The target is a bacterial ABC transporter domain-containing protein, with this sequence: MNSEAAPWQHDHGRRDDGAVLSGRGLVKRYGTQHALAGIDIDIQAGDAVAIVGPSGSGKTSLLHVLAGILRADSGQIFLAGQRVDQLNERKRSELRRTEFGFVFQSGMLVAELSAEENVALPSLLGGKGRKESIEAGREWLAKLGLAGKEKRRPGELSGGEAQRVAIARALTHRPKVIFADEPTGALDTRTGRATMDALLAAAADSGAAVIVVTHDRELAEAMPRTVSIRDGLIATRLAA

The starting binder is a nanobody (VHH), numbered sequentially along its chain: EVQLVESGGGLVQAGGSLRLSCVASGITISNNILAWYRQPPGNERDWVATIVKGEIDYADSVKGRFTVSRDNAKNTLYLQMNSLEPEDTATYYCWDYIYDIWGQGTLVTVSS

Predicted starting complex, target first:
Amino acid sequence: MNSEAAPWQHDHGRRDDGAVLSGRGLVKRYGTQHALAGIDIDIQAGDAVAIVGPSGSGKTSLLHVLAGILRADSGQIFLAGQRVDQLNERKRSELRRTEFGFVFQSGMLVAELSAEENVALPSLLGGKGRKESIEAGREWLAKLGLAGKEKRRPGELSGGEAQRVAIARALTHRPKVIFADEPTGALDTRTGRATMDALLAAAADSGAAVIVVTHDRELAEAMPRTVSIRDGLIATRLAA
Amino acid sequence: EVQLVESGGGLVQAGGSLRLSCVASGITISNNILAWYRQPPGNERDWVATIVKGEIDYADSVKGRFTVSRDNAKNTLYLQMNSLEPEDTATYYCWDYIYDIWGQGTLVTVSS
Repeated sequence: MNSEAAPWQHDHGRRDDGAVLSGRGLVKRYGTQHALAGIDIDIQAGDAVAIVGPSGSGKTSLLHVLAGILRADSGQIFLAGQRVDQLNERKRSELRRTEFGFVFQSGMLVAELSAEENVALPSLLGGKGRKESIEAGREWLAKLGLAGKEKRRPGELSGGEAQRVAIARALTHRPKVIFADEPTGALDTRTGRATMDALLAAAADSGAAVIVVTHDRELAEAMPRTVSIRDGLIATRLAA
Repeated sequence: EVQLVESGGGLVQAGGSLRLSCVASGITISNNILAWYRQPPGNERDWVATIVKGEIDYADSVKGRFTVSRDNAKNTLYLQMNSLEPEDTATYYCWDYIYDIWGQGTLVTVSS
């Protein structure tokens, strides 16, 4: 098999600080408003980190900038020691597809597809075989408590179950980092707590770091590490 | 099959307007992370705008002139382009983050 580095790994900038993902001096503006006003953040391999703050604090913008969805106006981002913030769009696309997983507030499942088909769909679109893609997805569904529900469509699942399908989808390609944007925000408290526990356990089992944006302080306090953000700046480092 | 199909491109004089459409099939675009990109002749694709949970971010070169919107009932993403300049000449693509798929593109030509 080809041992050459992926296209995004040919970055000329390098940082060896042991973090799997790091940001330095991240700034994001919308007009005169700074969504991010100079953020430094390190995420270690296997970390589970909650980013908390009030509405408008910049927490969602930080998540999206780190995930390569939005572009910072200035600053640096490193993945596994390689600078990635200056990659062209082709290399950014490859990085997002191979190294990142994303869990949205609503599951964003294809209603006409079964749970296993939803989980497999990114792999199928990327050119992998159907059998391989379905089998990998079933393994993750079982880990997330959905054994026996592989053939159900999203409308036949509870909100928490649908979200676990979305978690499985985010993990099947074995990313280095999972980004979760209010992953339990549409769920009641008990179901949300169970779903968060499932996310954290599945990510740990995969060896992926997890970054969760939430306004729910109880969920954030249950995570090993909390980062508080206010007015686009890290306000206080908190321990869980 | 999952597809994104752009339309609405064409020839327009500088100062004019066009509205591009991106119709999704096989997936629902509501609540999705979606973007518009453009590829000027002989150049690489440039980012134009992203919509994320109702938050919209625009490239500086189009801010104030271009507007992104969605029609969930029609499963369609729109790009309204006003005050067009020759530098806006490009093939315009829509893109979906979750599945990393691109449309085939629609050509916009702005004549001086």

The site has a greasy middle, formed by target loop residues I69, F104 and M108 and strand residue F102, where the binder places CDR1 and CDR3. CDR3 also reaches helices bearing target R96, L121, L125 and R169. CDR2 covers a more polar flank, including target K28, Y30, H64 and D181. Every structure and binding effect described here is a computed prediction, plausible but never measured.

## Candidate 1: I56→A + D57→P

In CDR2, I56 only grazes target Y30, while D57 lies against that ring and forms a salt bridge with target K28. This variant's predicted binding is far weaker than that of the starting design.

No reliable pose emerges. Proline removes the charge and restricts the backbone, a likely cost, though the two substitutions cannot be separated.

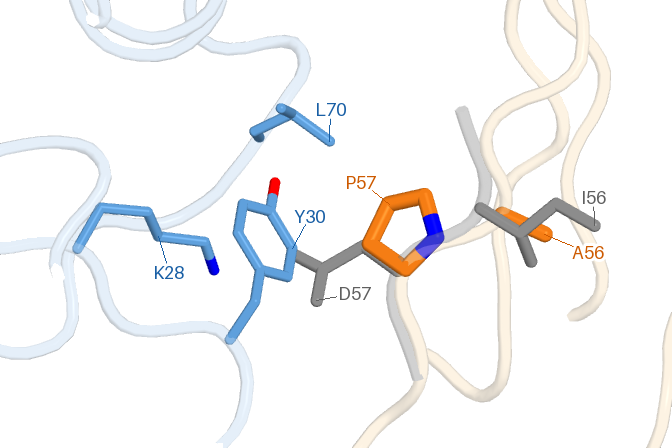
D57→P and I56→A on the earlier pose near target K28, Y30 and L70, with old side chains gray, new ones orange and target residues blue. Only one of the repeated predictions is pictured each time, with dashes for its possible hydrogen bonds; the text follows the consensus of the predictions, so the two can differ.

## Candidate 2: N31→D + Y97→D

N31 in CDR1 skims target S106 and M108. Y97 in CDR3 nestles against target I69, R96 and F102. The expected effect on affinity is severely detrimental.

The complex cannot be placed with confidence. Aspartate at 97 may be the problem, since burying a charge beside hydrophobic groups means giving up favorable contact with water.

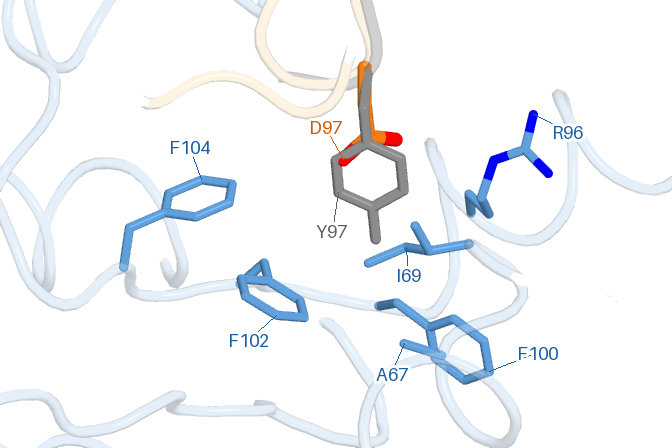
Y97→D on the earlier pose, near target I69, R96, F102 and F104.

## Candidate 3: N32→A + I33→M + I98→F

In CDR1, N32 rests on target M108, and I33 on target I69 and F104. I98 in CDR3 contacts target F104 and M108. The binder bearing these substitutions is predicted to stick less well than the starting design.

A32 hardly reaches target M108. M33 adds target F102, and F98 trades target M108 for F102 and R169. Binder E55 gains a hydrogen bond to target H64, but binder Y97 loses target F102, suggesting that the larger side chains compete for room.

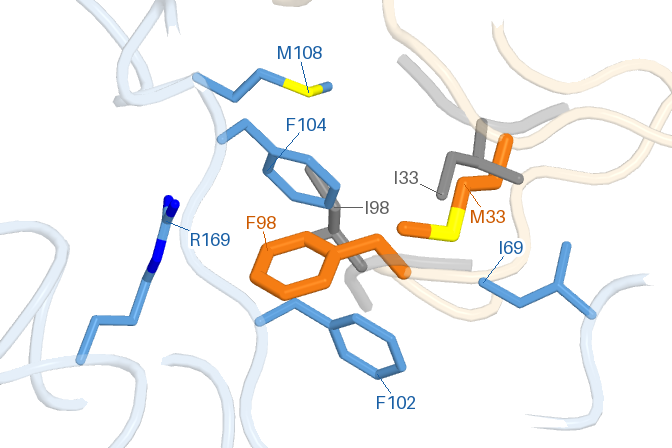
I33→M and I98→F among target I69, F102, F104, M108 and R169.

## Candidate 4: Y97→E

This substitution alone replaces the ring lying against target I69, R96 and F102. Built from the starting design, the variant is modelled as much the weaker binder.

It finds no dependable pose, and here position 97 alone is responsible. Although target R96 could pair with an acid, the hydrophobic surroundings apparently make the charge too costly.

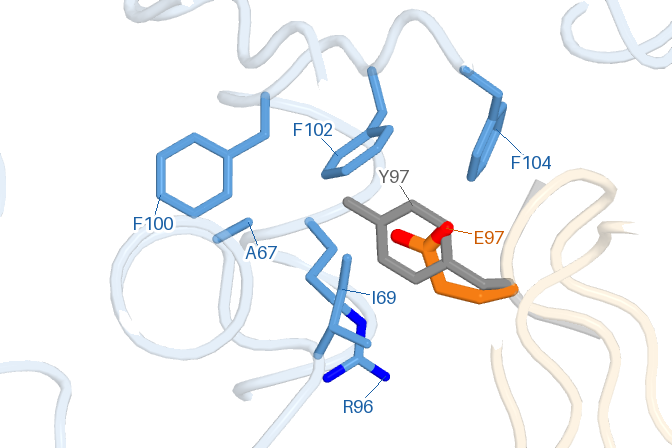
Y97→E on the earlier pose, near target I69, R96, F102 and F104.

## Candidate 5: S30→R + D100→L

Binder S30 in CDR1 brushes target M108, and binder D100 in CDR3 hydrogen-bonds to target S93. Computed binding is weaker than that of the starting design.

R30 just reaches target E112. L100 settles against target R96, F102 and F104, its backbone hydrogen-bonding to R96. The pose shifts, however, and binder Y37, E55 and W95 each lose a contact. Leucine may be drawing the loop toward the greasy patch at their expense.

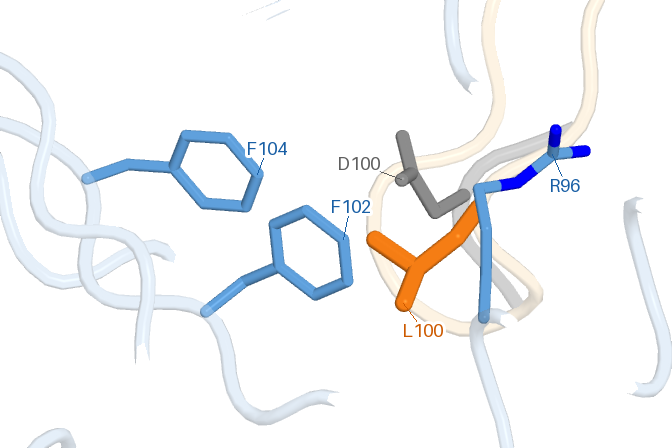
D100→L beside target R96, F102 and F104, with the old binder laid onto the new pose.

## Candidate 6: I98→T

I98 sits against target F104 and M108. Essentially no effect on affinity is expected, so the starting design stays.

T98 keeps both contacts, and binder Y97 gains target F104. Binder Y99 loses target L125 and its hydrogen bond to target R169, while binder D100 loses its bond to target S93. Threonine, branched like isoleucine, seems an adequate stand-in.

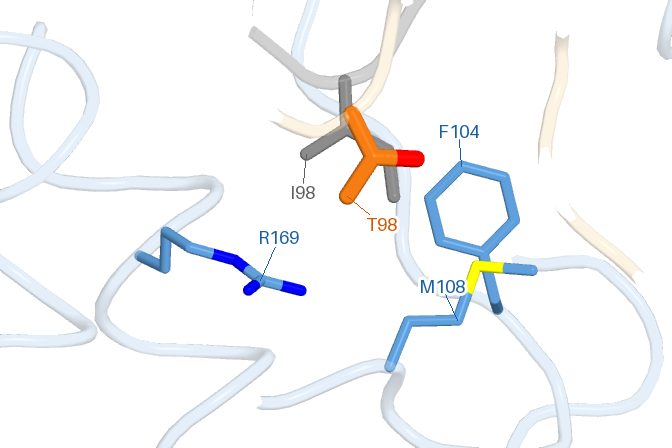
I98→T beside target F104, M108 and R169.

## Candidate 7: N32→G

N32 leans on target M108. The binder bearing glycine here is predicted to stick better than the starting design and becomes the best design so far.

The contacts do not explain the gain: G32 scarcely meets target M108, binder W95 loses target R96, and binder D100 loses its bond to target S93. Perhaps glycine lets CDR1 adopt a more comfortable backbone shape.

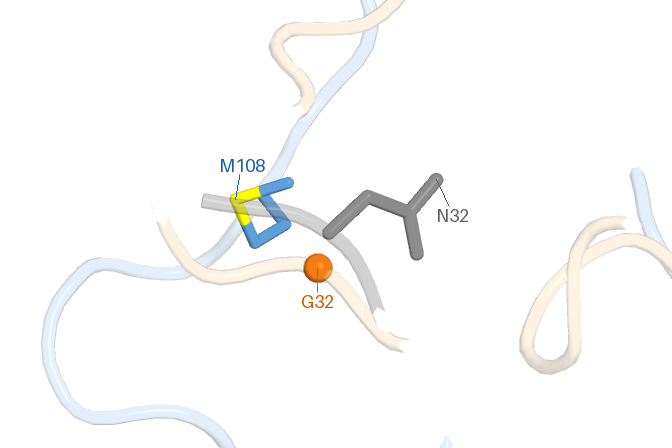
N32→G next to target M108.

## Candidate 8: Y97→R + Y99→F

Y97 now contacts target I69 and R96. Y99, also in CDR3, lies against target V110, L121 and L125 and hydrogen-bonds to target R169 and the M108 backbone. Against the best design so far, the variant is modelled as a far weaker binder.

Its pose is unresolved. Arginine brings positive charge toward target R96, and phenylalanine lacks tyrosine's hydrogen-bonding hydroxyl. Either could matter.

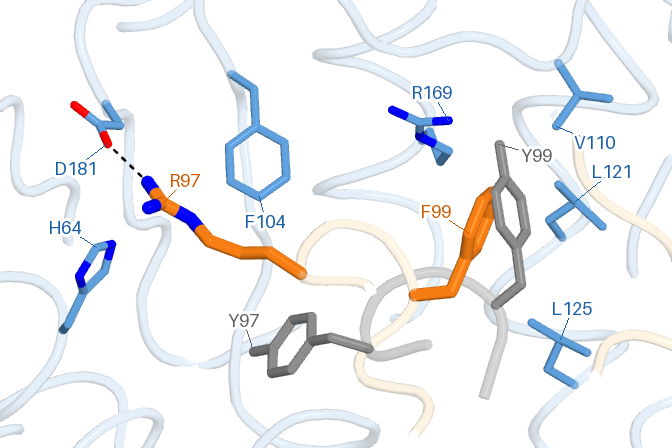
Y99→F and Y97→R with target residues including F104, V110, L121, L125 and R169.

## Candidate 9: I33→V + I56→T + I98→L

I33 touches target I69, F102 and F104, I56 grazes target Y30, and I98 meets target F104 and M108. Predicted binding is stronger than that of the best design so far, and all three substitutions are carried forward.

V33 gives up target F102, T56 remains peripheral, and L98 exchanges target M108 for R169. Binder K53 loses some contact with target D181. Leucine's shape may suit the space beside target F104, but no single substitution can be credited.

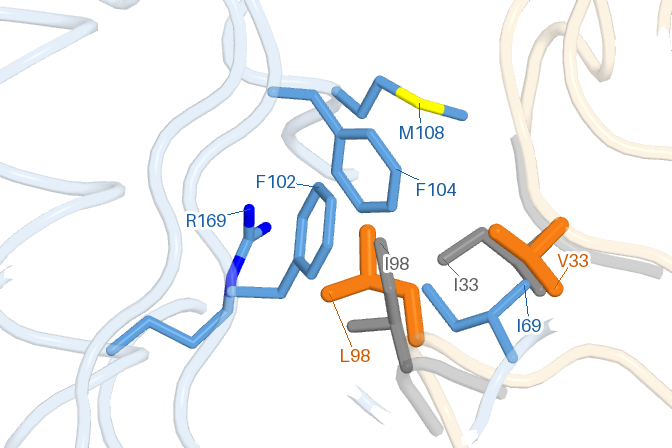
I98→L and I33→V among target I69, F102, F104, M108 and R169.

## Candidate 10: N31→T + D57→E

N31 lightly touches target F104 and M108. D57 pairs with target K28 and hydrogen-bonds to the backbone of target R71. The expected effect on affinity, relative to the best design so far, is strongly detrimental.

T31 gains a hydrogen bond to target S106. E57 keeps the salt bridge and meets target L70, but the backbone bond disappears, and binder framework residue W47 loses target R71 and E89. Glutamate's extra carbon may push this flank out of register despite preserving the charge.

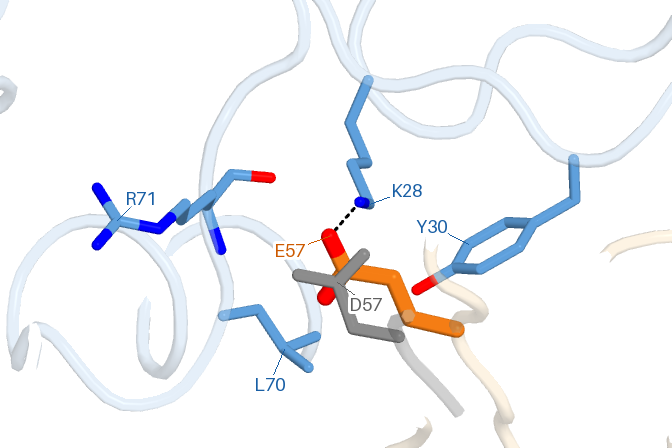
D57→E near target K28, Y30, L70 and R71.

## Candidate 11: N31→D + V33→I + Y97→D

N31 skims target F104 and M108, V33 contacts target I69 and F104, and Y97 rests on target R96 and F102. This binder is predicted to stick far worse than the best design so far.

No trustworthy pose results. As in candidates 2 and 4, the acid at 97 is the likely cause, and it may mask whatever the other substitutions do.

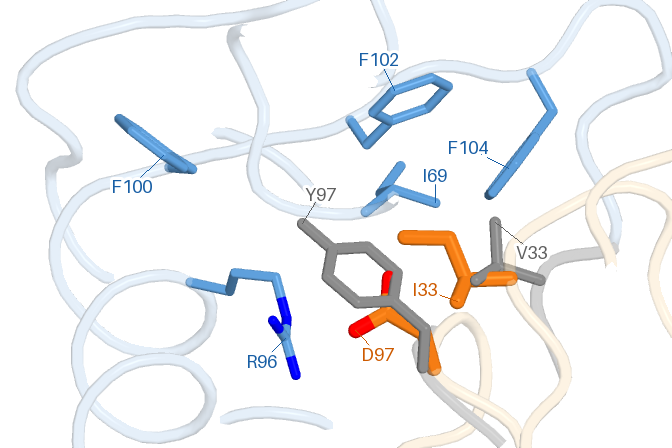
Y97→D and V33→I on the earlier pose, near target I69, R96, F102 and F104.

## Candidate 12: D57→L + Y97→R + L98→N

D57 holds target K28 and R71, Y97 meets target R96 and F102, and L98 meets target F104 and R169. Built from the best design so far, the variant is computed to be much the weaker binder.

Its placement is uncertain. Each substitution is a plausible liability: one removes a salt bridge, one sets like charges together, and one puts an amide against an aromatic surface.

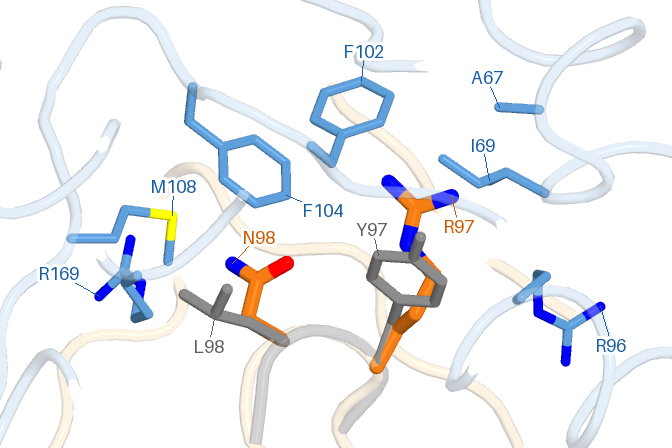
Y97→R and L98→N on the earlier pose, near target R96, F102, F104 and R169.

## Candidate 13: G32→N + Y97→F + L98→I

G32 is marginally in touch with target M108, Y97 lies on target R96 and F102, and L98 on target F104 and R169. Modelled binding is far weaker than that of the best design so far.

N32 adds little, F97 swaps target R96 for F104, and I98 swaps target R169 for M108. Binder Y99 gains target L109 but loses its bond to target R169. Two substitutions undo earlier accepted ones, so the missing hydroxyl at 97 cannot take all the blame.

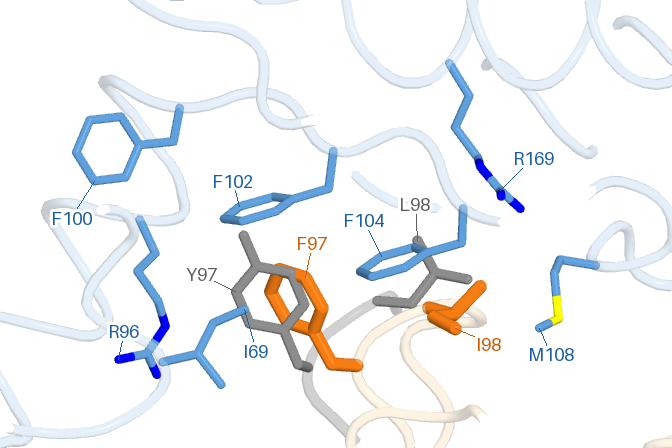
Y97→F and L98→I among target R96, F102, F104, M108 and R169.

## Candidate 14: N31→D + Y97→Q

N31 makes only glancing contact with target F104 and M108, while Y97 lies against target R96 and F102. The expected effect on affinity is beneficial, making this the best design so far.

D31 hydrogen-bonds to target S106 and to the backbone of target Q105 and S106. Q97 touches target R96 and hydrogen-bonds to it. Binder E55 gains a bond to target Y30, though binder Y37 loses target E89 and binder D100 loses a salt bridge to target R97.

A carboxylate suits a loop offering hydrogen-bond donors, and glutamine can engage arginine without burying a charge. The credit is shared, but the result suggests that D31 was not the trouble in candidates 2 and 11.

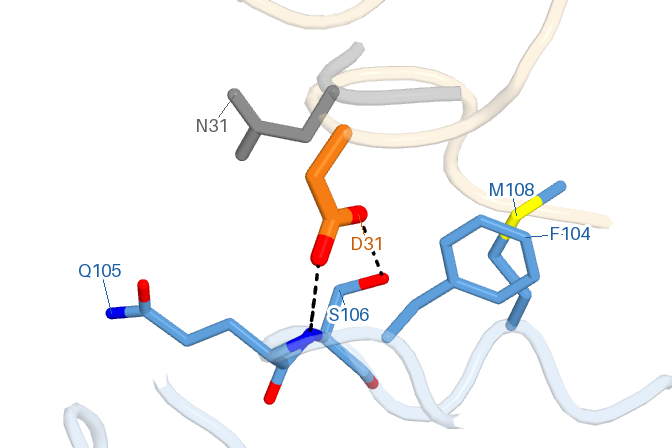
N31→D beside target F104, Q105, S106 and M108.

## Candidate 15: V33→I + G54→E

V33 contacts target I69 and F104, and G54 in CDR2 has no lasting target contact. The binder bearing both substitutions is predicted to stick better than the best design so far and takes its place.

I33 regains target F102, perhaps filling room left by the tyrosine at 97. E54 makes no lasting contact, so its contribution is unclear. Elsewhere, binder K53 meets target H64, binder D60 pairs with target R71, and binder Q97 bonds to the backbone of target S93.

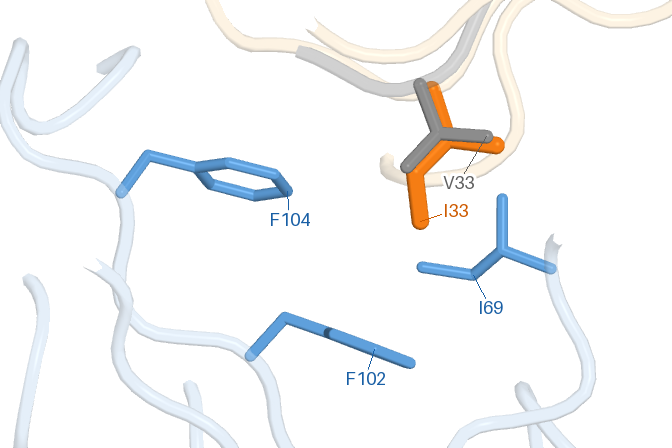
V33→I against target I69, F102 and F104.

## Candidate 16: T28→E + L98→W

T28 in CDR1 brushes target S106 and M108, and L98 fits against target F104, M108 and R169. Compared with the best design so far, the variant is modelled as a much weaker binder.

E28 stays peripheral. W98 trades target M108 for F102, while binder I33 loses target F102 and F104 and binder I27 loses target V110. Despite some new contacts nearby, this resembles candidate 3: a large ring at 98 appears to crowd out its neighbors.

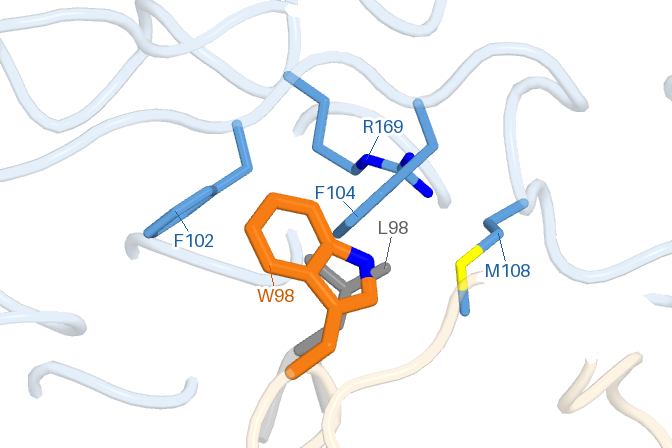
L98→W among target F102, F104, M108 and R169.

## Candidate 17: D31→N + Q97→D + Y99→D

D31 hydrogen-bonds to target Q105 and S106, and Q97 to target S93 and R96. Y99 bonds to target M108 and R169 and covers target V110 and L121. Predicted binding is far weaker than that of the best design so far.

No credible pose remains. The variant disturbs three hydrogen-bonding positions and puts acids beside hydrophobic surfaces at both 97 and 99, which probably compounds the damage.

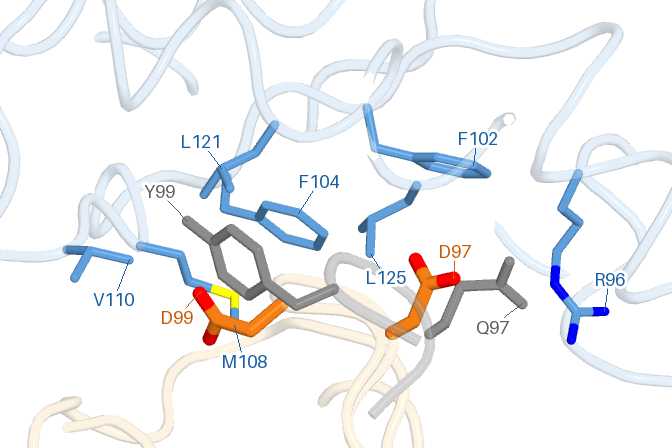
Y99→D and Q97→D on the earlier pose, near target R96, F102, V110 and L121.

## What the predictions favor

Candidate 15 is the best design overall, with a confidently modelled interface and far stronger predicted binding than the start. It carries N31→D + N32→G + G54→E + I56→T + Y97→Q + I98→L, with position 33 back at isoleucine.

Its sequence is: EVQLVESGGGLVQAGGSLRLSCVASGITISDGILAWYRQPPGNERDWVATIVKEETDYADSVKGRFTVSRDNAKNTLYLQMNSLEPEDTATYYCWDQLYDIWGQGTLVTVSS

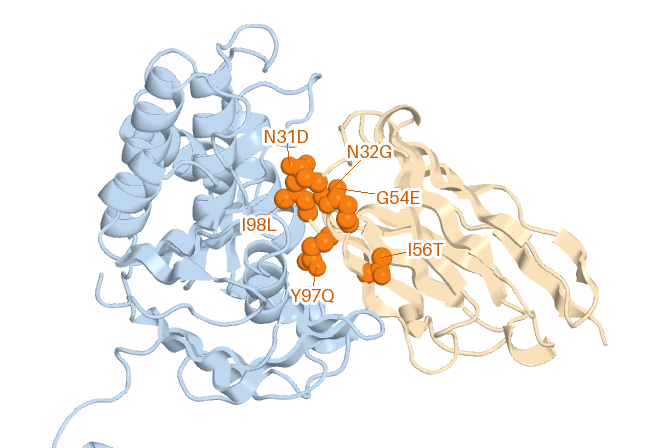
The final complex, target pale blue and binder pale orange, with side chains that differ from the start as orange spheres.

At the center, the predictions favor medium-sized aliphatic side chains: binder I33 against target I69, F102 and F104, and binder L98 against target F104, M108 and R169. Binder Y99 combines a ring for target V110 and L121 with hydrogen bonds to target M108 and R169, though it is never varied alone.

Around that center, they favor well-placed polar groups: aspartate at binder 31 for the target Q105–S106 loop, neutral glutamine at 97 for target S93 and R96, and the short acid at 57 for target K28 and R71. Binder K53, E55 and D60 complete the flank, meeting target D181, Y30 and R71 respectively. Glycine at binder 32 is the only gain traced to a single substitution.

Above all, the predictions argue against a charge of either sign at binder 97. With less certainty, because those substitutions come in groups, they also disfavor bulky rings at 98, leucine at 100, and replacing D57 or Y99.